Sequence changes in a nanobody directed at an antibiotic biosynthesis monooxygenase

Our target is an antibiotic biosynthesis monooxygenase from Propionibacteriales: MLVISRFRYDEDLADRAQAELESCVSHLSLCTGYLRGTIARALDDQTLWVLTTSWEHVGAYRRAMSSYQIKMHVVPLLSYAIDEPSAYEVIFGEGATVPNEVKARGDDS

Our starting binder is a nanobody, or VHH: QVQLVESGGGSVQPGESLRLSCQASGRDSDILIFAWYRQAPGKQRELVARIFFNGSEIYGDSAWGRFTISRDNTRNTVYLQMTSLNVEDTAVYYCNGFPLDLPALLRFAHYWGRGTQVTVSS

Predicted complex (target, then binder):
Amino acid sequence: MLVISRFRYDEDLADRAQAELESCVSHLSLCTGYLRGTIARALDDQTLWVLTTSWEHVGAYRRAMSSYQIKMHVVPLLSYAIDEPSAYEVIFGEGATVPNEVKARGDDS
Amino acid sequence: QVQLVESGGGSVQPGESLRLSCQASGRDSDILIFAWYRQAPGKQRELVARIFFNGSEIYGDSAWGRFTISRDNTRNTVYLQMTSLNVEDTAVYYCNGFPLDLPALLRFAHYWGRGTQVTVSS
Repeated sequence: MLVISRFRYDEDLADRAQAELESCVSHLSLCTGYLRGTIARALDDQTLWVLTTSWEHVGAYRRAMSSYQIKMHVVPLLSYAIDEPSAYEVIFGEGATVPNEVKARGDDS
Repeated sequence: QVQLVESGGGSVQPGESLRLSCQASGRDSDILIFAWYRQAPGKQRELVARIFFNGSEIYGDSAWGRFTISRDNTRNTVYLQMTSLNVEDTAVYYCNGFPLDLPALLRFAHYWGRGTQVTVSS
């Protein structure tokens, strides 16, 4: 499962953007079922930042978002994220469901 | 779906006070972050104040020292106490809510009220 969040920061706030987003990843990385996270900035727009995280399944992500530590340290920043779809099922590529494992009853997929 | 309904707007003279209220209702209507925004005619909507479910508060520059945000979690309600009002405070004031739980929300959407008019004139 993949989560994408995008944020606007003025160009003179780049250090704050990096620090805030790194703090979010640090808290998320302690959650059960967290796999990886990446912070990036648009090549043609220095004000546009993206946070991508991947999770074992949607249940792990939902549990993380319900925890006190995440509500205190991560969700305040997420409330500033651009209002757009954020949660994605991986259909193809890394983290996609293996076809032979689909028969295993898809309890979490 | 959450509905936000503002009340308490009106006309006052400079130096007077007003208290705005906003109540959240509907299924899964608990709010993690309440906020007040305002928009004067011909201007961009601006942040007035935010309050987190733990009581932490953030104020916009225009509200500093004059306005107080508070919340009553048992009534799912946010308040804005405005004092020392002046003509520059004339605007439509909007309630904003970010939900407490996201299990059904797959985006970072806010709820918005319809707004309440505040008019300060001498």

Residues are numbered sequentially along each chain, not by an antibody scheme. Every structure and binding effect here is computed; none is measured.

Let's begin with the site. Its helical part offers nonpolar surface at target M65, Y68, M72, V75, P76 and L78, with positive charges at R62 and K71 and hydroxyl groups at S66, S79 and Y80. A target loop follows, running from the acidic D83 and E84 to A87.

In the starting nanobody, L32 of CDR1 rests on target V75. In CDR2, R50, F52 and N54 lie against target Y80, P76 and M72, respectively. CDR3 spans both parts of the site: F98 covers target V75 and S79, D101 pairs with target K71, and R107 pairs with target D83. Each mutant is made from the best binder so far, which we'll call the working design, and every substitution is in the nanobody.

1. We start with L32->D and F108->L, and predicted binding improves over the starting design. In CDR1, D32 still rests on target V75. In CDR3, L108 keeps the phenylalanine's contacts with target S5, A81 and S86 but gives up L78, which binder F98 picks up. Binder I33 and F53 gain packing on target V75 and Y68, respectively, while binder L100 and D101 lose their polar links to target K71. The gain may come from this redistributed packing, though we can't credit either substitution alone. Both go into the working design.

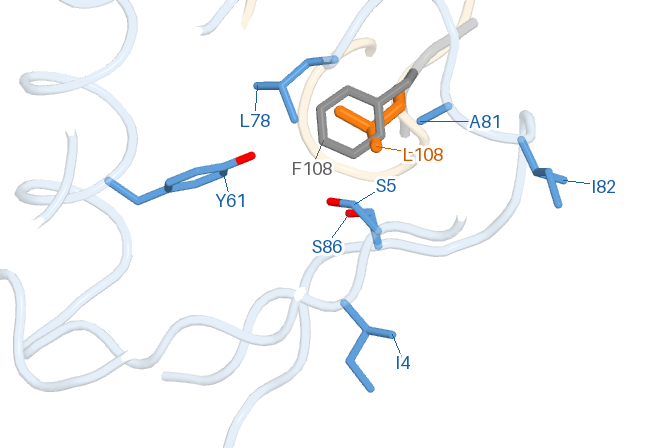
Binder F108->L among target residues including S5, L78, A81 and S86, with the old side chain gray, the new one orange and the target's residues blue. Dashes in these pictures mark polar contacts in a single prediction; the text goes by what most predictions agree on, which may be fewer bonds.

2. Applied to the working design, I33->Y, L102->I and L108->Y are predicted to disfavor binding strongly. Beforehand, I33 touches target V75, L102 touches target R62, and L108 sits against target S5, A81 and S86. The mutant can't be placed reliably, so we have no new contacts to inspect. The bulky, more polar tyrosines may fit poorly where aliphatic side chains sat. We keep none of these substitutions.

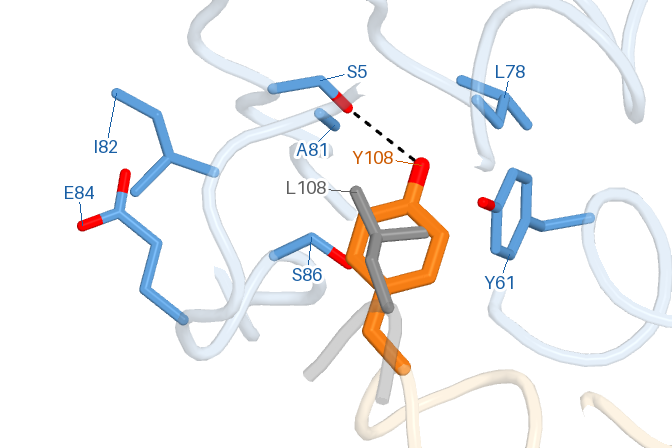
Binder L108->Y, with target residues including S5, L78, A81 and S86.

3. With N54->T and R107->K, modelled engagement with the target fades sharply. In the working design, N54 lies against target M72, while R107 forms a salt bridge to target D83, bonds backbone to backbone with E84, and packs along E84 and P85. The mutant has no dependable bound arrangement. Lysine preserves the charge, so arginine's broad, flat guanidinium group may matter, but the threonine could also be responsible. The working design stands.

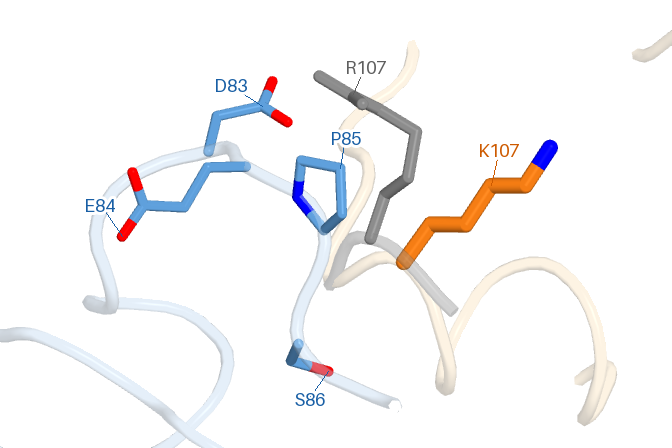
Binder R107->K beside target D83, E84, P85 and S86.

4. Set F53->P and R107->S against the working design, and the predicted advantage goes to the working design by a wide margin. Proline removes the CDR2 ring that lies on target Y68 and K71, and it constrains the backbone. Serine has neither the charge nor the reach that R107 brings to target D83. Either loss could explain why no convincing complex emerges, and we leave both behind.

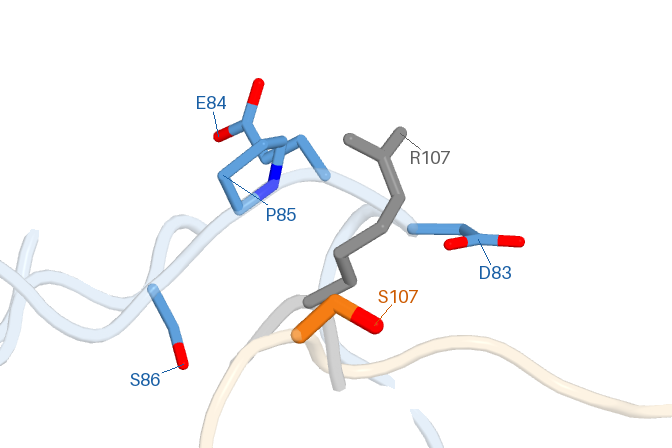
Binder R107->S at the target loop from D83 to S86.

5. For L106->Y and L108->W, both in CDR3, the prediction is weaker binding than the working design's. L106 holds target S86 and A87 through backbone hydrogen bonds. Y106 keeps the S86 link, packs against target V58 and A87, and hydrogen-bonds to target R62, while W108 adds contact with target L78. However, the backbone bond to target A87 goes, as does the one from binder R107 to target E84. Perhaps the large rings disturb the loop's fit despite their added contacts. Neither is retained.

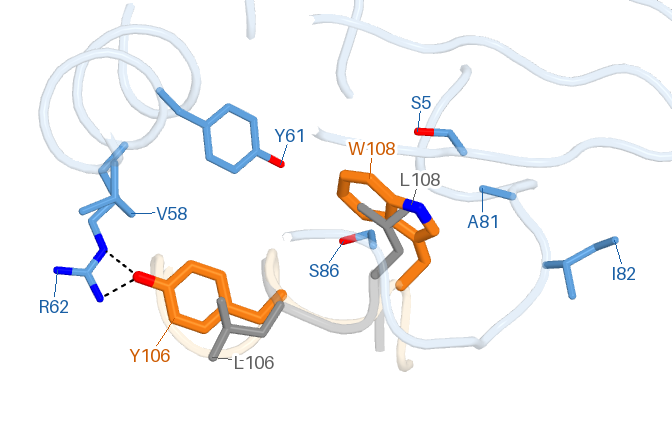
Binder L106->Y and L108->W, with target residues including S5, V58, R62, A81 and S86.

6. Introduced into the working design, N54->G and I58->E are computed to favor binding. Both sit in CDR2. Glycine gives up most of the asparagine's contact with target M72. Meanwhile I58, which only grazes target Y80, becomes a glutamate that hydrogen-bonds to it. A carboxylate is a good partner for a tyrosine hydroxyl, so that is a plausible source of the gain, though glycine's backbone freedom could contribute. We carry both forward.

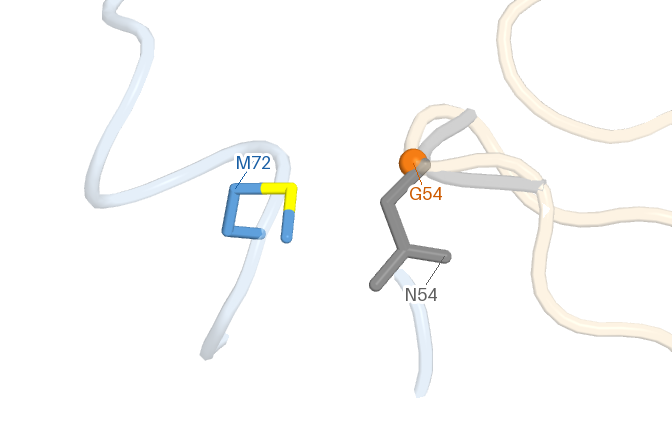
Binder N54->G next to target M72.

7. The mutant with D32->E and L106->M is expected to engage the target less well. By now, D32 has a salt bridge to target K71 and packs against K71 and V75. The longer glutamate keeps K71 but loses V75. M106 retains the backbone bond to target S86 and trades the one to A87 for packing. Either change might account for the decline, and the working design stays as it is.

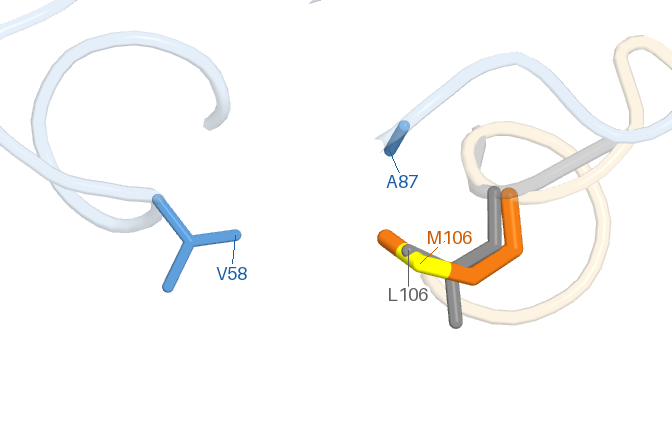
Binder L106->M with target V58 and A87.

8. I33->L and F52->Y versus the working design: the computed advantage lies with the working design. Y52 stays on target P76 and adds a hydrogen bond to target Y80. L33, though, loses the isoleucine's packing on target V75 and merely brushes S79. Isoleucine's branching close to the backbone may suit this spot, but we can't separate that from any cost of the new hydroxyl. We keep neither.

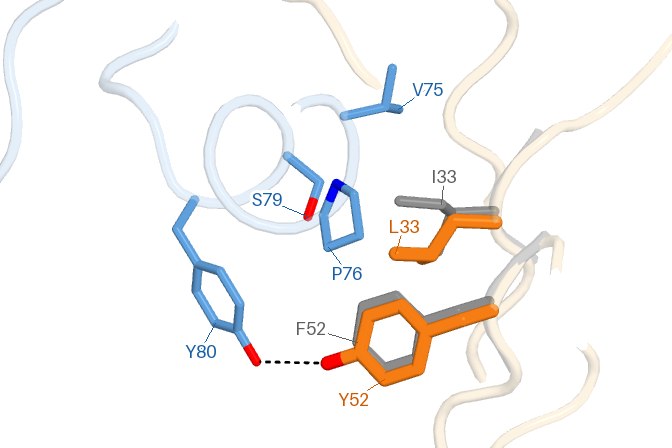
Binder I33->L and F52->Y, with target V75, P76, S79 and Y80.

9. Next come I33->V and L106->Q, and predicted binding weakens relative to the working design. Position 33 shifts its contact from target V75 to S79, and Q106 keeps the backbone bond to target S86 but not A87. Elsewhere, binder F52 gains packing on target Y80, and binder D32 loses packing on target K71. Again a lost V75 contact accompanies a decline, which suggests that this nonpolar patch is worth covering. Both substitutions are dropped.

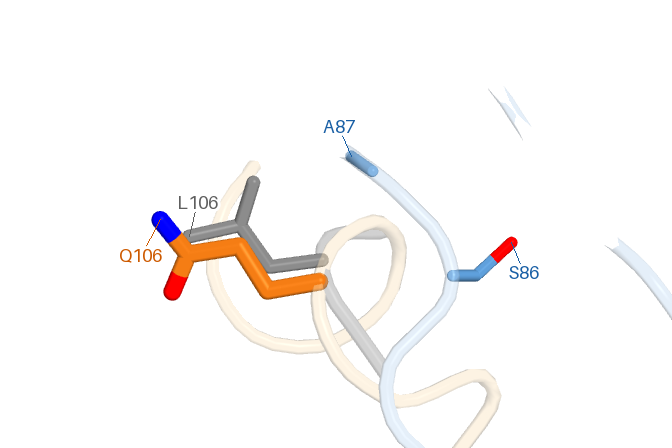
Binder L106->Q beside target S86 and A87.

10. Applied to the working design, D32->Y, L105->N and A109->R disfavor binding in the prediction. Y32 lies on target V75 and P76 but can't make the aspartate's salt bridge to K71. In CDR3, L105 packs against target Y61, R62 and M65, whereas the polar N105 finds no lasting partner. R109 gains a salt bridge to target D83, which alanine hardly reaches. The nanobody also shifts: its D101 pairs with target K71, but its I33, F52 and F53 lose their packing on target V75, P76 and Y68. The new charge pairs apparently don't repay those losses, so we keep the working design.

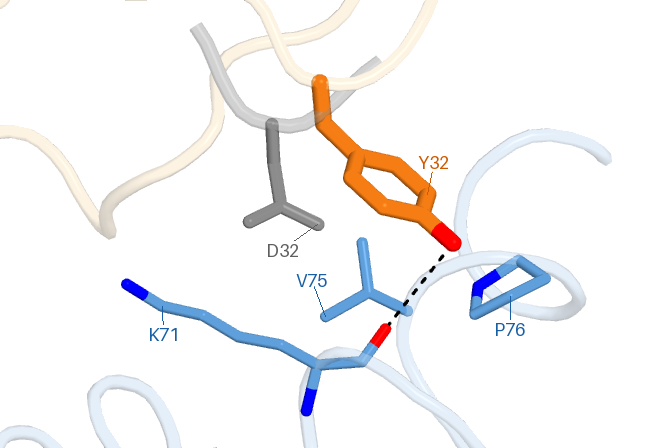
Binder D32->Y with target K71, V75 and P76.

11. With D32->Y and L100->I, predicted engagement falls steeply. Both original residues pack against target K71 and V75, and the mutant yields no trustworthy placement. Tyrosine again removes the negative charge beside K71, while isoleucine changes the branching within CDR3. Both mutants containing Y32 fare badly, which casts suspicion on it, although neither tests it alone. Nothing is carried forward.

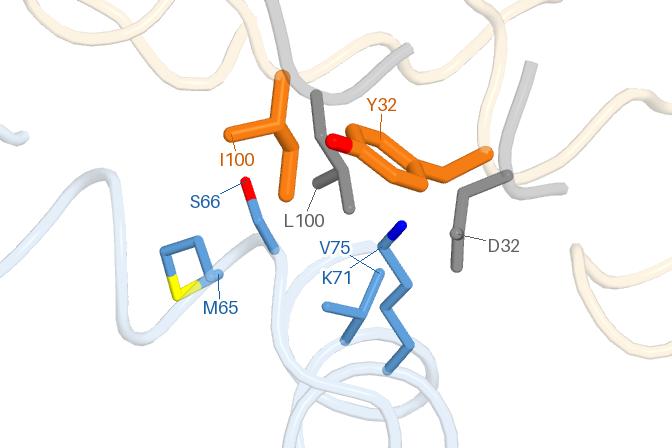
Binder D32->Y and L100->I, with target M65, S66, K71 and V75.

12. Compare D30->S, L100->V and A104->T with the working design, and the predicted advantage goes to the mutant. Position 30 in CDR1 has no persistent target contact before or after, and T104 only just reaches target R62. V100 keeps target V75 and exchanges K71 for M65. Around it, binder D101 gains a salt bridge to target K71 and a hydrogen bond to S66, and the backbone of binder P103 bonds to target R62. In return, binder L105 leaves target M65, and binder L106 loses its backbone bonds to target S86 and A87, so those appear dispensable here. The smaller valine may let CDR3 settle against the helical surface, but its effect isn't isolated. All three substitutions join the working design.

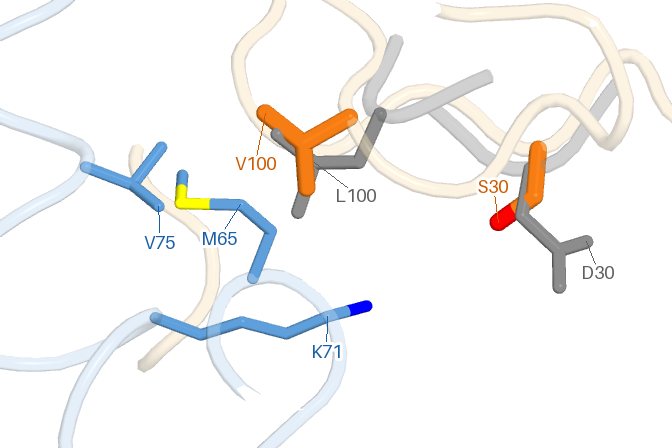
Binder L100->V and D30->S, with target M65, K71 and V75.

13. For G54->K and L108->A, the call is much weaker predicted binding. K54 gains packing on target Y68 and M72, where glycine contributes little, but its neighbor F53 loses M72. L108, which now rests on target L78, shrinks to an alanine that only skims target D83 and S86. We may be seeing a nonpolar gap in CDR3, competition for space in CDR2, or both. The working design is unchanged.

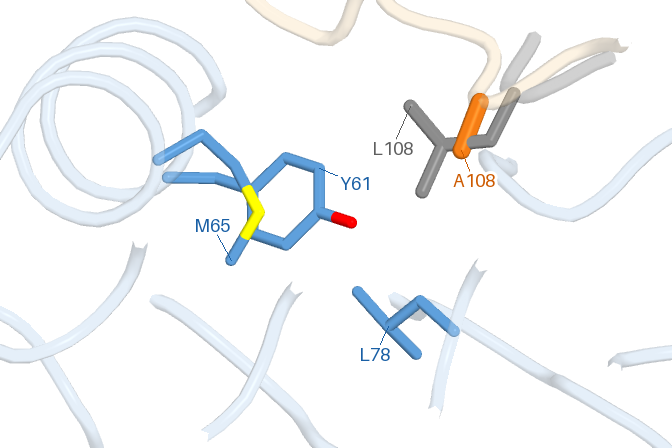
Binder L108->A with target Y61, M65 and L78.

14. Made together in the working design, D32->W, F98->G and R107->N are expected to disfavor binding heavily. They remove the charges that pair with target K71 and D83, along with the CDR3 ring covering target V75, L78 and S79. No reliable complex is predicted, and with so much removed at once, we can't say which loss matters most. All three are set aside.

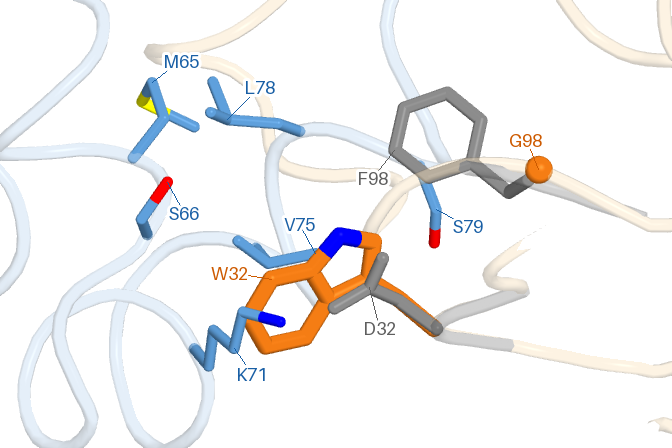
Binder D32->W and F98->G, with the mutant laid onto the earlier design's pose near target K71, V75, L78 and S79.

15. The R50->Y, F52->L and F98->I mutant's modelled engagement fades markedly. The nanobody shifts on the site. Position 50 leaves target Y80 for M72 and P76, position 52 leaves target P76 for Y68, K71 and M72, and I98 makes only glancing contact with target V75 and S79. Binder F53 loses the very patch that L52 now occupies. The original side chains may help hold the binder in register, and we retain them.

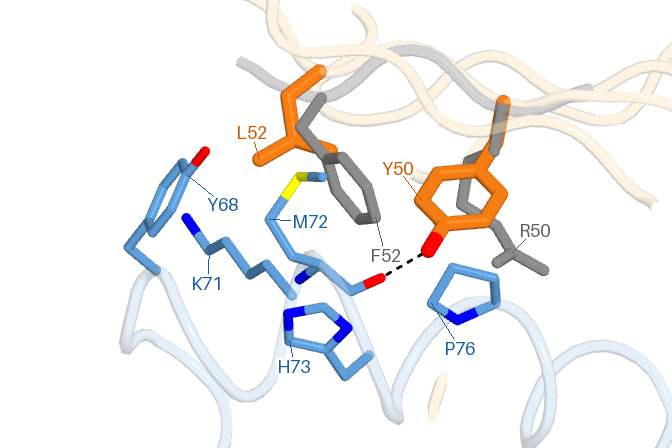
Binder R50->Y and F52->L, with the old binder laid onto the new pose near target Y68, K71, M72 and P76.

16. R50->D, L106->I and A109->G versus the working design: predicted binding favors the working design. The mutant adopts a different pose, with D50 forming a salt bridge to target K71 in place of arginine's hydrogen bond and packing with Y80. Position 106 moves its faint contacts to target E84 and P85, and G109 loses alanine's light touch on target D83. The charge reversal may encourage this rearrangement, and the new salt bridge seems not to compensate. We keep none of the three.

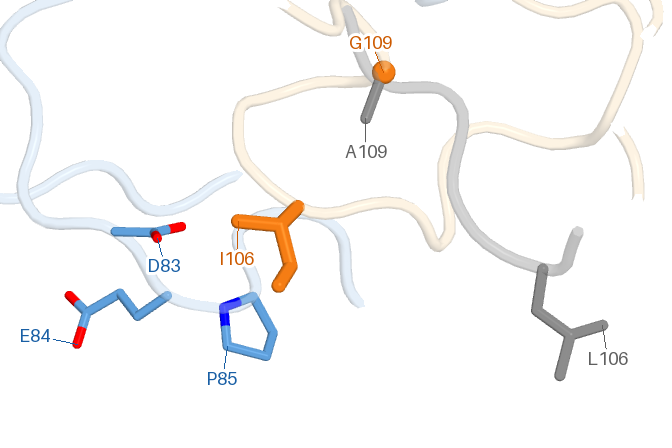
Binder L106->I and A109->G, with the old binder laid onto the new pose beside target D83, E84 and P85.

The best design overall is therefore mutant 12, which is predicted to bind far better than the start. It carries D30->S, L32->D, N54->G, I58->E, L100->V, A104->T and F108->L.

Here is its sequence: QVQLVESGGGSVQPGESLRLSCQASGRDSSIDIFAWYRQAPGKQRELVARIFFGGSEEYGDSAWGRFTISRDNTRNTVYLQMTSLNVEDTAVYYCNGFPVDLPTLLRLAHYWGRGTQVTVSS

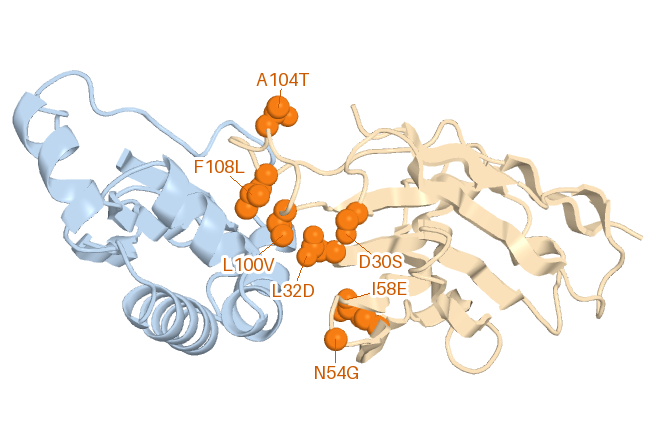
The whole final complex, with the target pale blue, the binder pale orange and the side chains that differ from the start as orange spheres.

So what does this target want? The final interface is confidently modelled, and the predictions favor a fitted nonpolar center. Binder I33 and V100 supply compact, branched side chains at target V75, and binder L108 supplies a medium aliphatic one at target L78. Aromatic rings cover the rest: binder F52 on target P76, binder F53 on target Y68, K71 and M72, and binder F98 on target V75, L78 and S79.

Around that center, the predictions favor matched polar partners. These are aspartates at binder 32 and 101 for target K71, arginine at binder 107 for target D83, and hydrogen bonds from binder R50 to target Y80 and from binder H110 to the backbone of target S79.

They argue against large rings at binder 32, tyrosine, tryptophan or alanine at 108, and replacing I33, R50, F98, L106 or R107. Because every substitution comes with others, these are patterns across mutants and not isolated effects. Above all, the predictions favor preserving the central packing and the pose, since mutants that add a hydrogen bond or salt bridge while disturbing them still fall behind.